Computed interface substitutions in a 91-residue minibinder against the archaeal sulfur reduction protein DsrE

Target, DsrE (possibly one domain of the protein): MVKEQKALACMLFSGPYGSQDADIMARIAERALDMGYGVKIFLYGDGVHAQMSGQRPKAFFNVGDALERIAKKGGNIKSCVRCSEARGYLDGGYDDDNERYISSKSLDAVRIYSLYGFIDMIKDAHTILTFGST
Starting minibinder: QRYFDLDDETADLIVEQAMEFNILALQAIQYAEGNGGLSAEELERFKAESQRFLERLQEFARNGDPDAEEAERLAQELARFNRRVQRAVSQ

Here is the predicted structure of the unmutated complex.
């Protein structure tokens, strides 16, 4: 009898506020947590912009606040280190204790990590939803 | 530009369908709810294709020990599959 919690993986390929992809992803992910599923999120490409610290939209759903709530509820949120570096998020250095690349420009809710984080999410997820396109 | 306010009831339904049918693309799930651009037969084919694709991705992730370039290719394959489903749904 398998007793392991089923997990929903979400992949985000586009940034917030130019489309509602991040908005919709975050709403679905938070509901999955409330329903008792595990949640894993991987931010890729322009989707890494959802990790930006200091998001203060006036007319949009606040994606940054939603990601903070998701992490607080036990969601596992990672972003692609190559994508993050190319977009200026890295300060330099790696925090071995927390297994994350160091960034003062990203939310504490998000761990900047290699694409092995994506691979690990695929290994363990029951299913995967994708949001946005390249 | 229209704002879509996804309510909790609809989000719950999307989660349940994704977990039951292993559908990889959000818009295919939304179309399943709305009888959108896919016939019932086309929807069943996309569900089955989605399941097989997910199984292949997971098999490679678990047993293939992908390096960084292979992990990149897997991410791109997933994006390409998502785009294909989105195009089919957006008829």
């Amino acid at each position: 009898m398998v007793k392991e919690q089923k997990a929903l993986a979400c992949m985000l390929f586009s940034g917030p506020y130019g489309s509602q992809d991040a908005d919709i992803m975050a709403r679905i992910a938070e509901r999955a947590l409330d329903m008792g599923y595990g949640v894993k999120i991987f931010l890729y490409g322009d989707g890494v912009h959802a990790q930006m610290s200091g998001q203060r939209p006036k007319a949009f759903f606040n994606v940054g606040d939603a990601l903070e709530r998701i992490a607080k509820k036990g969601g596992n949120i990672k972003s692609c280190v190559r994508c993050s570096e190319a977009r200026g998020y890295l300060d330099g250095g790696y925090d071995d204790d927390n297994e994350r690349y160091i960034s003062s420009k990203s939310l504490d809710a998000v761990r900047i990590y290699s694409l092995y984080g994506f691979i690990d999410m695929i290994k363990d997820a029951h299913t995967i939803l994708t949001f946005g396109s390249t | 530009q229209r704002y879509f306010d996804l309510d909790d009831e609809t989000a719950d339904l999307i989660v349940e369908q994704a977990m039951e049918f292993n559908i990889l693309a959000l818009q295919a799930i939304q179309y399943a709810e709305g009888n959108g651009g896919l016939s019932a037969e086309e929807l069943e084919r996309f569900k089955a294709e989605s399941q097989r694709f997910l199984e292949r991705l997971q098999e490679f992730a678990r047993n293939g020990d992908p390096d960084a370039e292979e992990a990149e290719r897997l991410a791109q394959e997933l994006a390409r599959f998502n785009r294909r489903v989105q195009r089919a749904v957006s008829q």

The modelled site on DsrE combined three surfaces. One was a helical patch running from Asp21 to Met35, with greasy residues (Ile24, Ile28, Ala32) set among arginines (Arg27, Arg31). The second was the strand Thr127 to Phe131, leading into the loop Gly132 to Thr134. The third was the helix from Leu115 to Lys123, with Tyr44 and Phe13 nearby. In the starting minibinder, helix 1 covered the first patch, strand 1 lay by the target strand, and helices 3 and 4 covered the rest. All structures and binding outcomes reported here were predicted by computation; none was measured. Each candidate was compared with the best design so far, the baseline.

1. The first candidate carried Asn22Pro, in the binder loop between helix 1 and strand 1. Asn22 had only grazed target residues His126 and Thr127. Predicted binding was stronger, and the substitution was carried forward. Pro22 itself still made only light contact, now with Thr127 and Ile128, but the backbone of binder Ala18 gained a hydrogen bond to Thr127. Proline restricts the backbone, which may have steadied this loop.

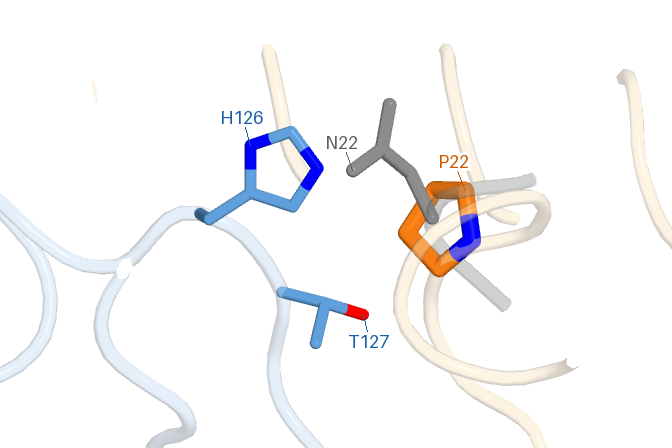
Close-up of Asn22Pro with target residues His126 and Thr127; the old side chain is gray, the new one orange and the target's residues blue. In every panel, a dashed line is a polar contact in that particular model; the text counts only contacts that most of the models share.

2. Ala61Arg + Asn82Asp came next. Ala61, on helix 3, packed against target Ile122 and Lys123; Asn82, on helix 4, hydrogen-bonded to Thr130 and to the backbone of Gly132. The pair was disfavored by the calculation, and the baseline stood. Asp82 kept those bonds and added others to Ser133. Arg61 bonded to the backbone of Ile122, while neighboring Gln58 lost its bonds to the backbones of Ile122 and Ala125. A positive charge placed near Lys123 may have contributed, but the two effects were not separated.

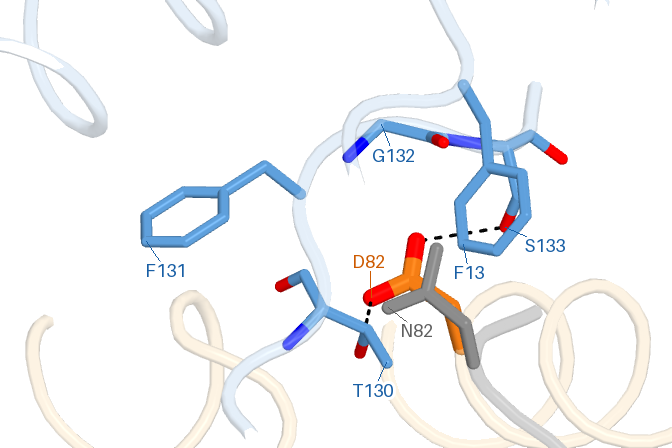
Close-up of Asn82Asp with target residues Phe13, Thr130, Phe131, Gly132 and Ser133.

3. The third candidate tested Leu74Phe on helix 4, where the leucine lightly touched target Phe118 and Ile119. Predicted binding was far weaker, and the substitution was dropped. The binder could not be placed with confidence, so no new contacts could be read. The larger aromatic ring may simply have been too bulky here.

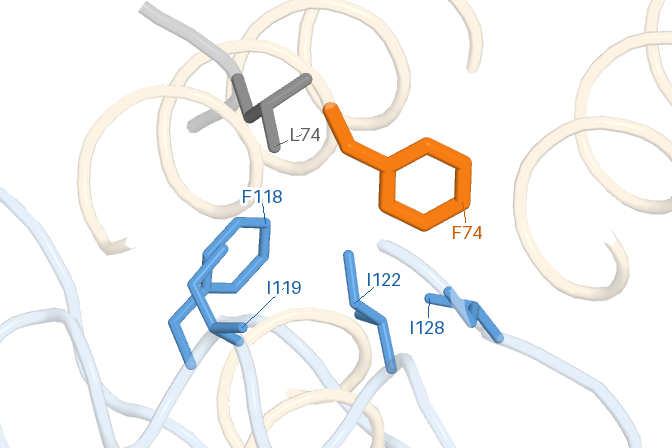
Close-up of Leu74Phe, laid onto the earlier design's pose, with target residues Phe118, Ile119, Ile122 and Ile128.

4. Ala11Asn + Val15Ala changed two helix 1 positions. Ala11 packed on target Arg31, and Val15 on Ala32, Met35 and Tyr37. The calculation ranked the pair as weaker than the baseline, which was retained. Asn11 still packed on Arg31, but Ala15 reached only Ala32. The backbone bond from binder Leu6 to target Arg27 also disappeared. Less greasy surface at position 15 is a plausible cause, though the pair leaves this unproven.

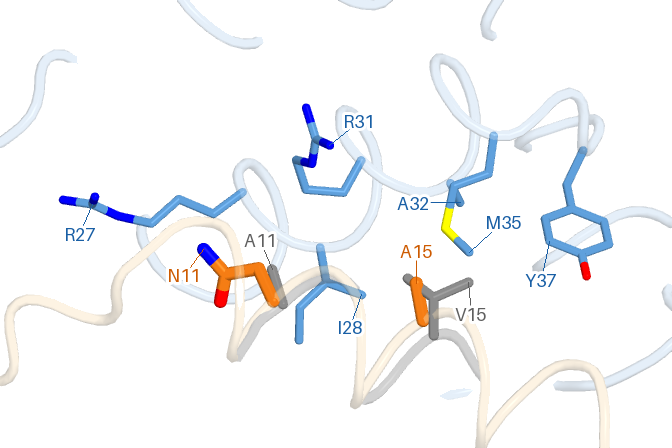
Close-up of Val15Ala and Ala11Asn with target residues Arg27, Ile28, Arg31, Ala32, Met35 and Tyr37.

5. In Ala25Lys + Asn82Phe, the first position lay on strand 1, just touching target Thr130; the second was the asparagine bonded to Thr130 and the Gly132 backbone. Binding was predicted to be much weaker, and neither substitution was kept. Lys25 still only brushed Thr130. Phe82 packed on Thr130 but made neither hydrogen bond, as expected of a side chain with no polar group. That loss probably mattered, although Lys25 may have added to it.

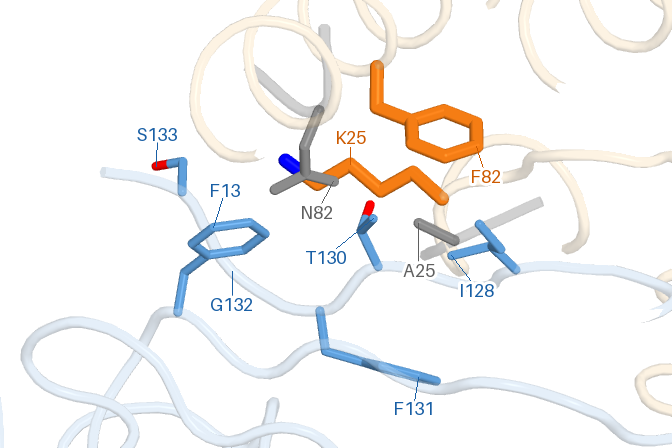
Close-up of Asn82Phe and Ala25Lys with target residues Phe13, Ile128, Thr130, Phe131, Gly132 and Ser133.

6. Tyr3Ser + Val15His paired the N-terminal loop, where Tyr3 packed on target Gln20, with the helix 1 valine seated against Ala32, Met35 and Tyr37. This candidate was strongly disfavored, leaving the baseline unchanged. Ser3 hardly reached Gln20. His15 packed on Ile28, Ala32 and Met35 but no longer on Tyr37, and the salt bridge between binder Asp5 and target Arg27 was lost. A polar ring probably suits this largely greasy spot less well than valine, but the share due to Ser3 is unknown.

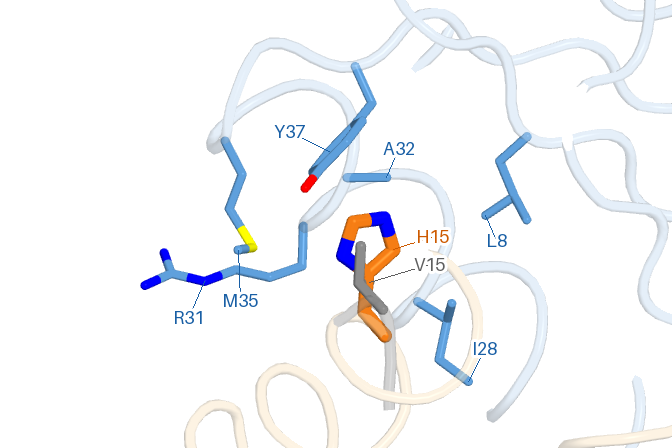
Close-up of Val15His with target residues Leu8, Ile28, Arg31, Ala32, Met35 and Tyr37.

7. Leu74Tyr returned to the helix 4 leucine that lightly touched target Phe118 and Ile119. Predicted binding was again far weaker, and leucine stayed. Tyr74 did pack on Phe118 and Ile122, but binder Leu54 lost Ile128, and Gln58 lost its bonds to the backbones of Ile122 and Ala125. The likely reason is size: the bulky ring gained local contact while its neighbors lost theirs.

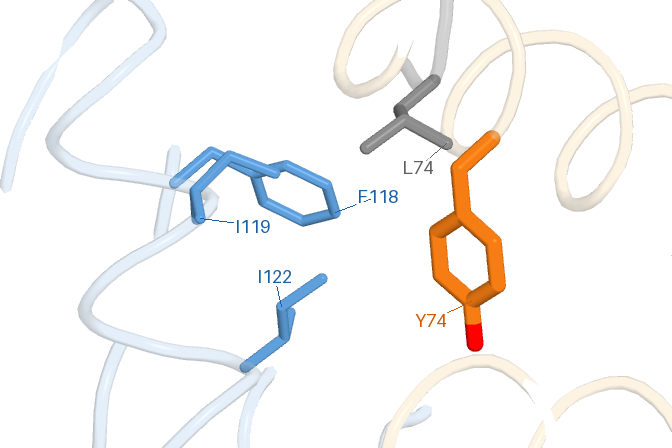
Close-up of Leu74Tyr with target residues Phe118, Ile119 and Ile122.

8. Gln27Arg + Ala79Met altered helix 2, where Gln27 had no steady target contact, and helix 4, where Ala79 packed on target Phe13. The pair was favored by the calculation and became the new baseline. Arg27 still had no steady partner, whereas Met79 packed on both Phe13 and Tyr44. The longer greasy side chain probably covered more of this aromatic surface, though the test did not isolate it.

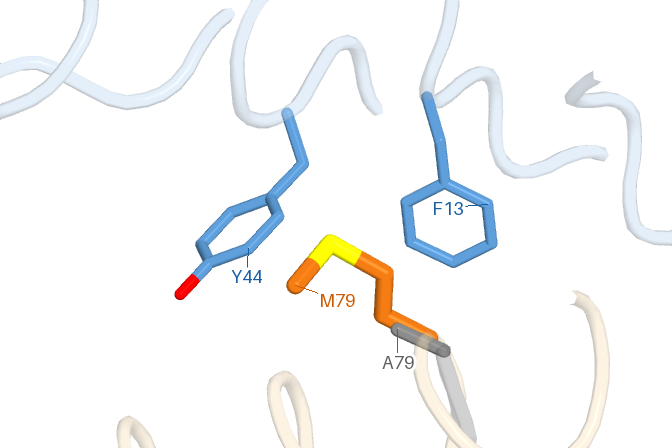
Close-up of Ala79Met with target residues Phe13 and Tyr44.

9. Asn82Ser was tested alone. Asn82 now packed on target Phe13 and Thr130, with hydrogen bonds to Thr130 and to the Gly132 backbone. Predicted binding barely moved, and asparagine was retained. Ser82 kept the packing and the Thr130 bond but lost the one to Gly132. A small polar side chain apparently preserved enough of the interaction.

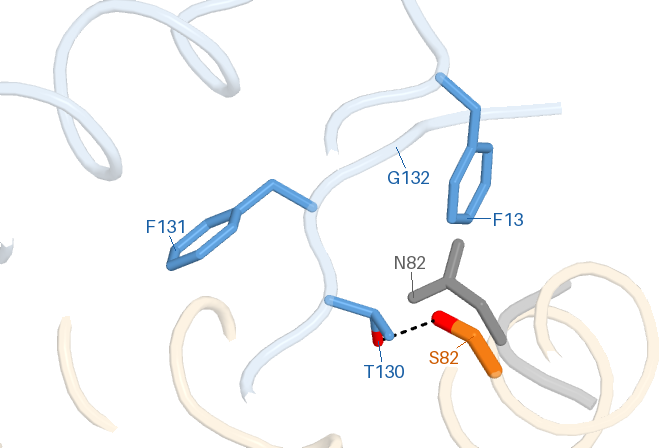
Close-up of Asn82Ser with target residues Phe13, Thr130, Phe131 and Gly132.

10. Ala25Pro + Leu26Val fell where strand 1 meets helix 2. Ala25 packed on target Leu129, and Leu26 only skimmed it. The calculation gave stronger binding, and both substitutions were carried forward. Pro25 made light contact with Thr130, while Val26 packed on Leu129 and Phe131 and formed a backbone-to-backbone hydrogen bond with Thr130. Pro22 gained a similar bond with Ile128. Better pairing with the target strand is the likely reason, but it cannot be assigned to either substitution.

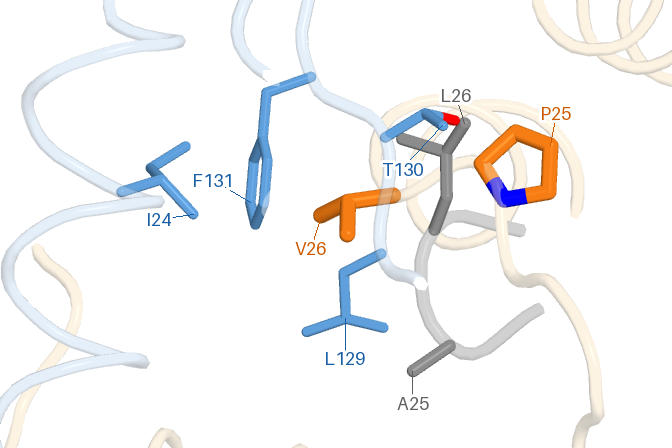
Close-up of Leu26Val and Ala25Pro with target residues Ile24, Leu129, Thr130 and Phe131.

11. Phe21Asn + Asn82Ser joined a loop residue, whose backbone bonded to target Thr127, with the helix 4 asparagine bonded to Thr130 and the Gly132 backbone. Binding was predicted to be weaker, so the baseline held. Asn21 kept its backbone bond and Ser82 its bond to Thr130, but the backbone bonds from Pro22 to Ile128 and from Leu24 to Thr130 vanished. Since Asn82Ser alone had been nearly neutral on an earlier baseline, losing the greasy Phe21 is the likelier cause, though not a proven one.

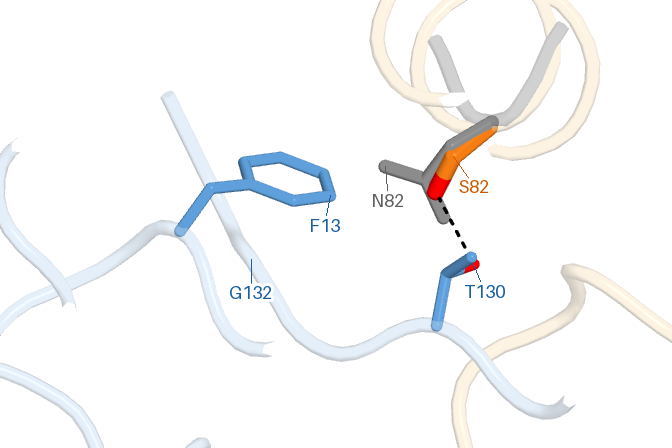
Close-up of Asn82Ser with target residues Phe13, Thr130 and Gly132.

12. In Pro22Gln + Glu72Asp, the loop proline had a backbone bond with target Ile128, and Glu72, on helix 4, bonded to Tyr44 and formed a salt bridge with Arg82. The pair was disfavored and was not adopted. Gln22 packed on His126 and Thr127 without the Ile128 bond. Asp72 still bonded to Tyr44 but lost Arg82, plausibly because its side chain is shorter. Either change could have contributed.

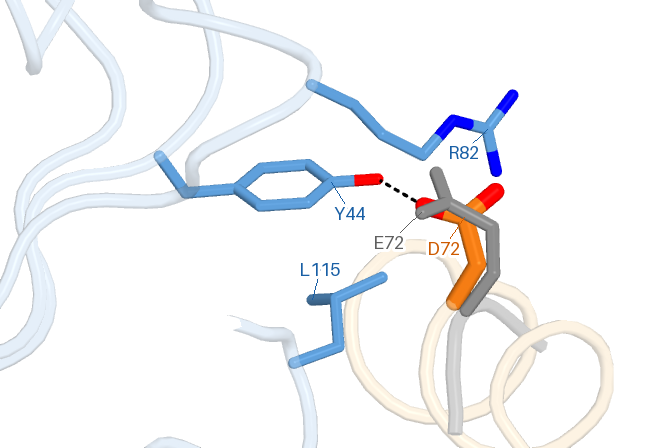
Close-up of Glu72Asp with target residues Tyr44, Arg82 and Leu115.

13. Phe21Met + Ile23Val altered the same loop and the start of strand 1, where Ile23 packed on target Ile128. Predicted binding was much weaker, and the baseline was unchanged. Met21 kept the backbone bond to Thr127, while the smaller Val23 only grazed Thr127 and Ile128. Reduced greasy contact may have played a part, but the listed contacts do not explain so large a loss.

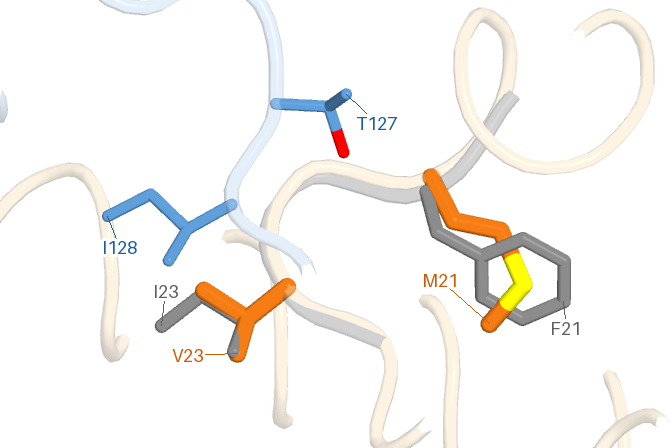
Close-up of Phe21Met and Ile23Val with target residues Thr127 and Ile128.

14. Phe21Asn + Leu24Ile combined the loop phenylalanine, bonded through its backbone to target Thr127, with a strand leucine that packed on Leu129 and shared backbone bonds with Ile128 and Thr130. The outcome was weaker predicted binding, and neither substitution was retained. Asn21 lost steady contact, and Ile24 merely brushed the target strand. Leucine and isoleucine are alike in size and greasiness, so the lost backbone pairing is the more plausible reason.

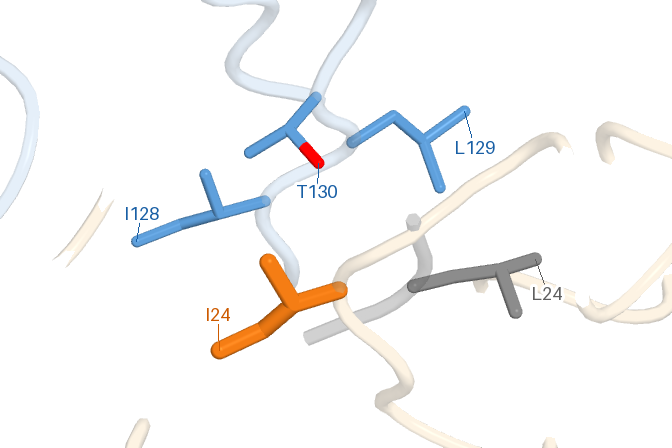
Close-up of Leu24Ile with target residues Ile128, Leu129 and Thr130.

15. Ala11Leu + Ala75Ile enlarged two helix residues: Ala11, packed on target Arg31, and Ala75, packed on Tyr44 and Phe118. The result was essentially level with the baseline, which was kept. Leu11 added contact with target Arg27, and Ile75 with target Met11. However, Tyr3 lost its hydrogen bond to Arg27, and the backbones of Phe4 and Leu6 lost theirs to Gln20 and Arg27. These losses may have offset the added greasy contact.

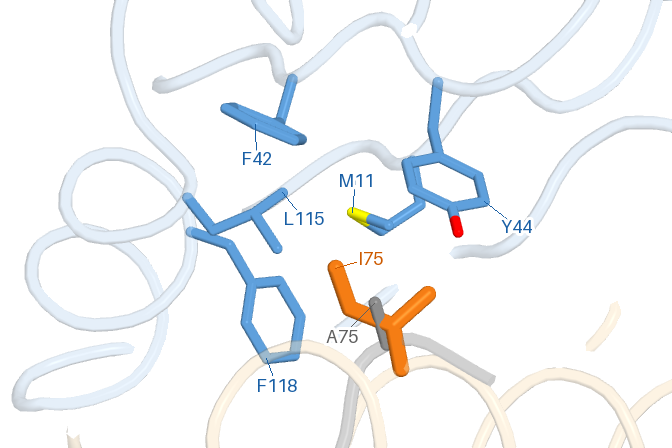
Close-up of Ala75Ile with target residues Met11, Phe42, Tyr44, Leu115 and Phe118.

16. Phe4Leu + Ala61Pro changed the N-terminal loop, where the Phe4 backbone bonded to target Gln20, and helix 3, where Ala61 packed on Ile122. Predicted binding was weaker, and the baseline remained. Leu4 kept the backbone bond and packed on Ile24. Pro61 had no steady contact, and neighboring Arg62 lost its bond to the Lys123 backbone. Proline often disturbs a helix, which may explain the result, but Leu4 was not tested separately.

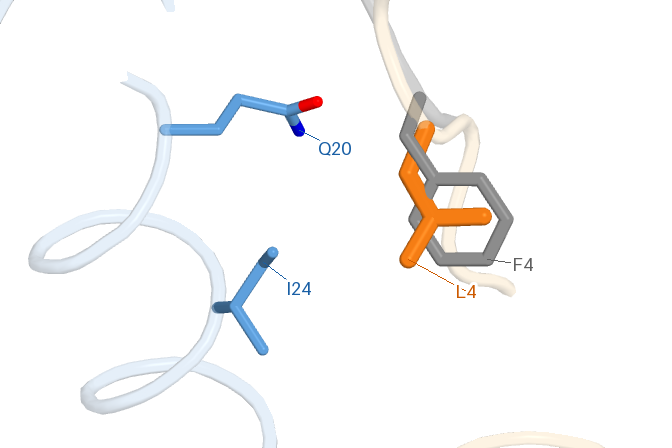
Close-up of Phe4Leu with target residues Gln20 and Ile24.

17. Gln86Ser, near the end of helix 4, replaced a side chain hydrogen-bonded to the backbone of target Gly132. The calculation found no meaningful difference, so glutamine was kept. Ser86 had no steady target contact, suggesting that this single bond carried little predicted weight.

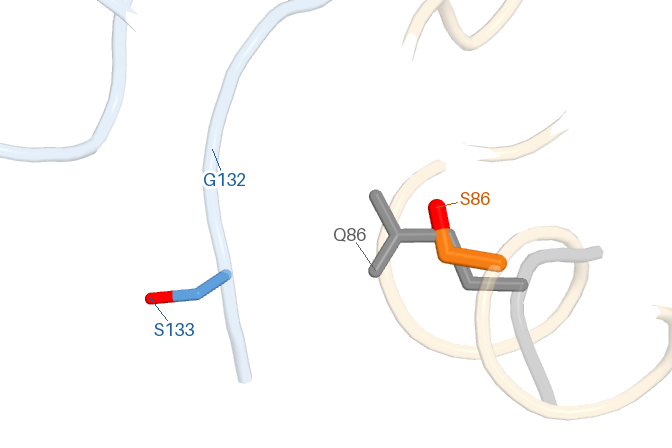
Close-up of Gln86Ser with target residues Gly132 and Ser133.

The best design overall was the baseline set by candidate 10, carrying Asn22Pro, Gln27Arg, Ala79Met, Ala25Pro and Leu26Val. Its predicted binding was far stronger than that of the starting minibinder.

Final minibinder: QRYFDLDDETADLIVEQAMEFPILPVRAIQYAEGNGGLSAEELERFKAESQRFLERLQEFARNGDPDAEEAERLAQELMRFNRRVQRAVSQ

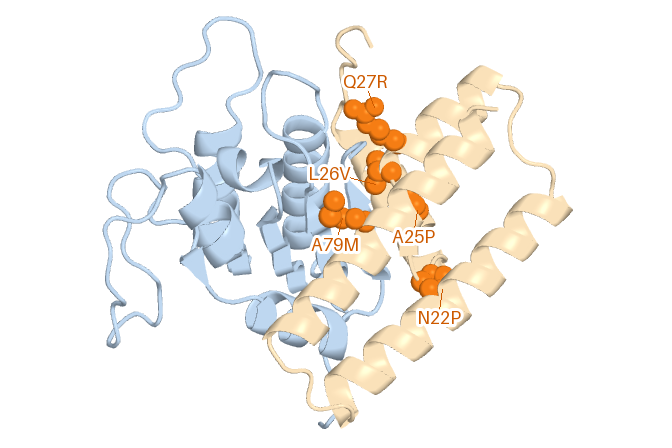
The whole final complex, with the target pale blue, the binder pale orange and the side chains that differ from the start shown as orange spheres.

For this DsrE site, the predictions favor a binder that meets all three surfaces. Against the helical patch, position 15 calls for a compact greasy side chain: valine outranked the pairs containing alanine or histidine. Nearby, Asp12 forms a modelled salt bridge with target Arg31. Along the target strand, binder residues 21 to 26 should preserve backbone pairing with Thr127, Ile128 and Thr130. Pro22, Ile23, Leu24 and Val26 belong to the best version, and every pair that replaced Phe21 scored worse, although none tested it alone.

On helix 4, position 74 favors leucine and tolerates neither phenylalanine nor tyrosine. Position 79 appears to suit a long greasy side chain facing Phe13 and Tyr44. Position 82 wants a small polar residue able to bond to Thr130: asparagine and serine were nearly equivalent, while phenylalanine appeared in a much weaker pair. Glu72 can engage both Tyr44 and Arg82. On helix 3, Ala61 is best left small, since pairs introducing arginine or proline both fared worse. The main things to avoid are bulky rings at position 74, lost greasy contact at position 15 and changes that loosen the strand pairing. Lessons drawn from paired substitutions remain tentative.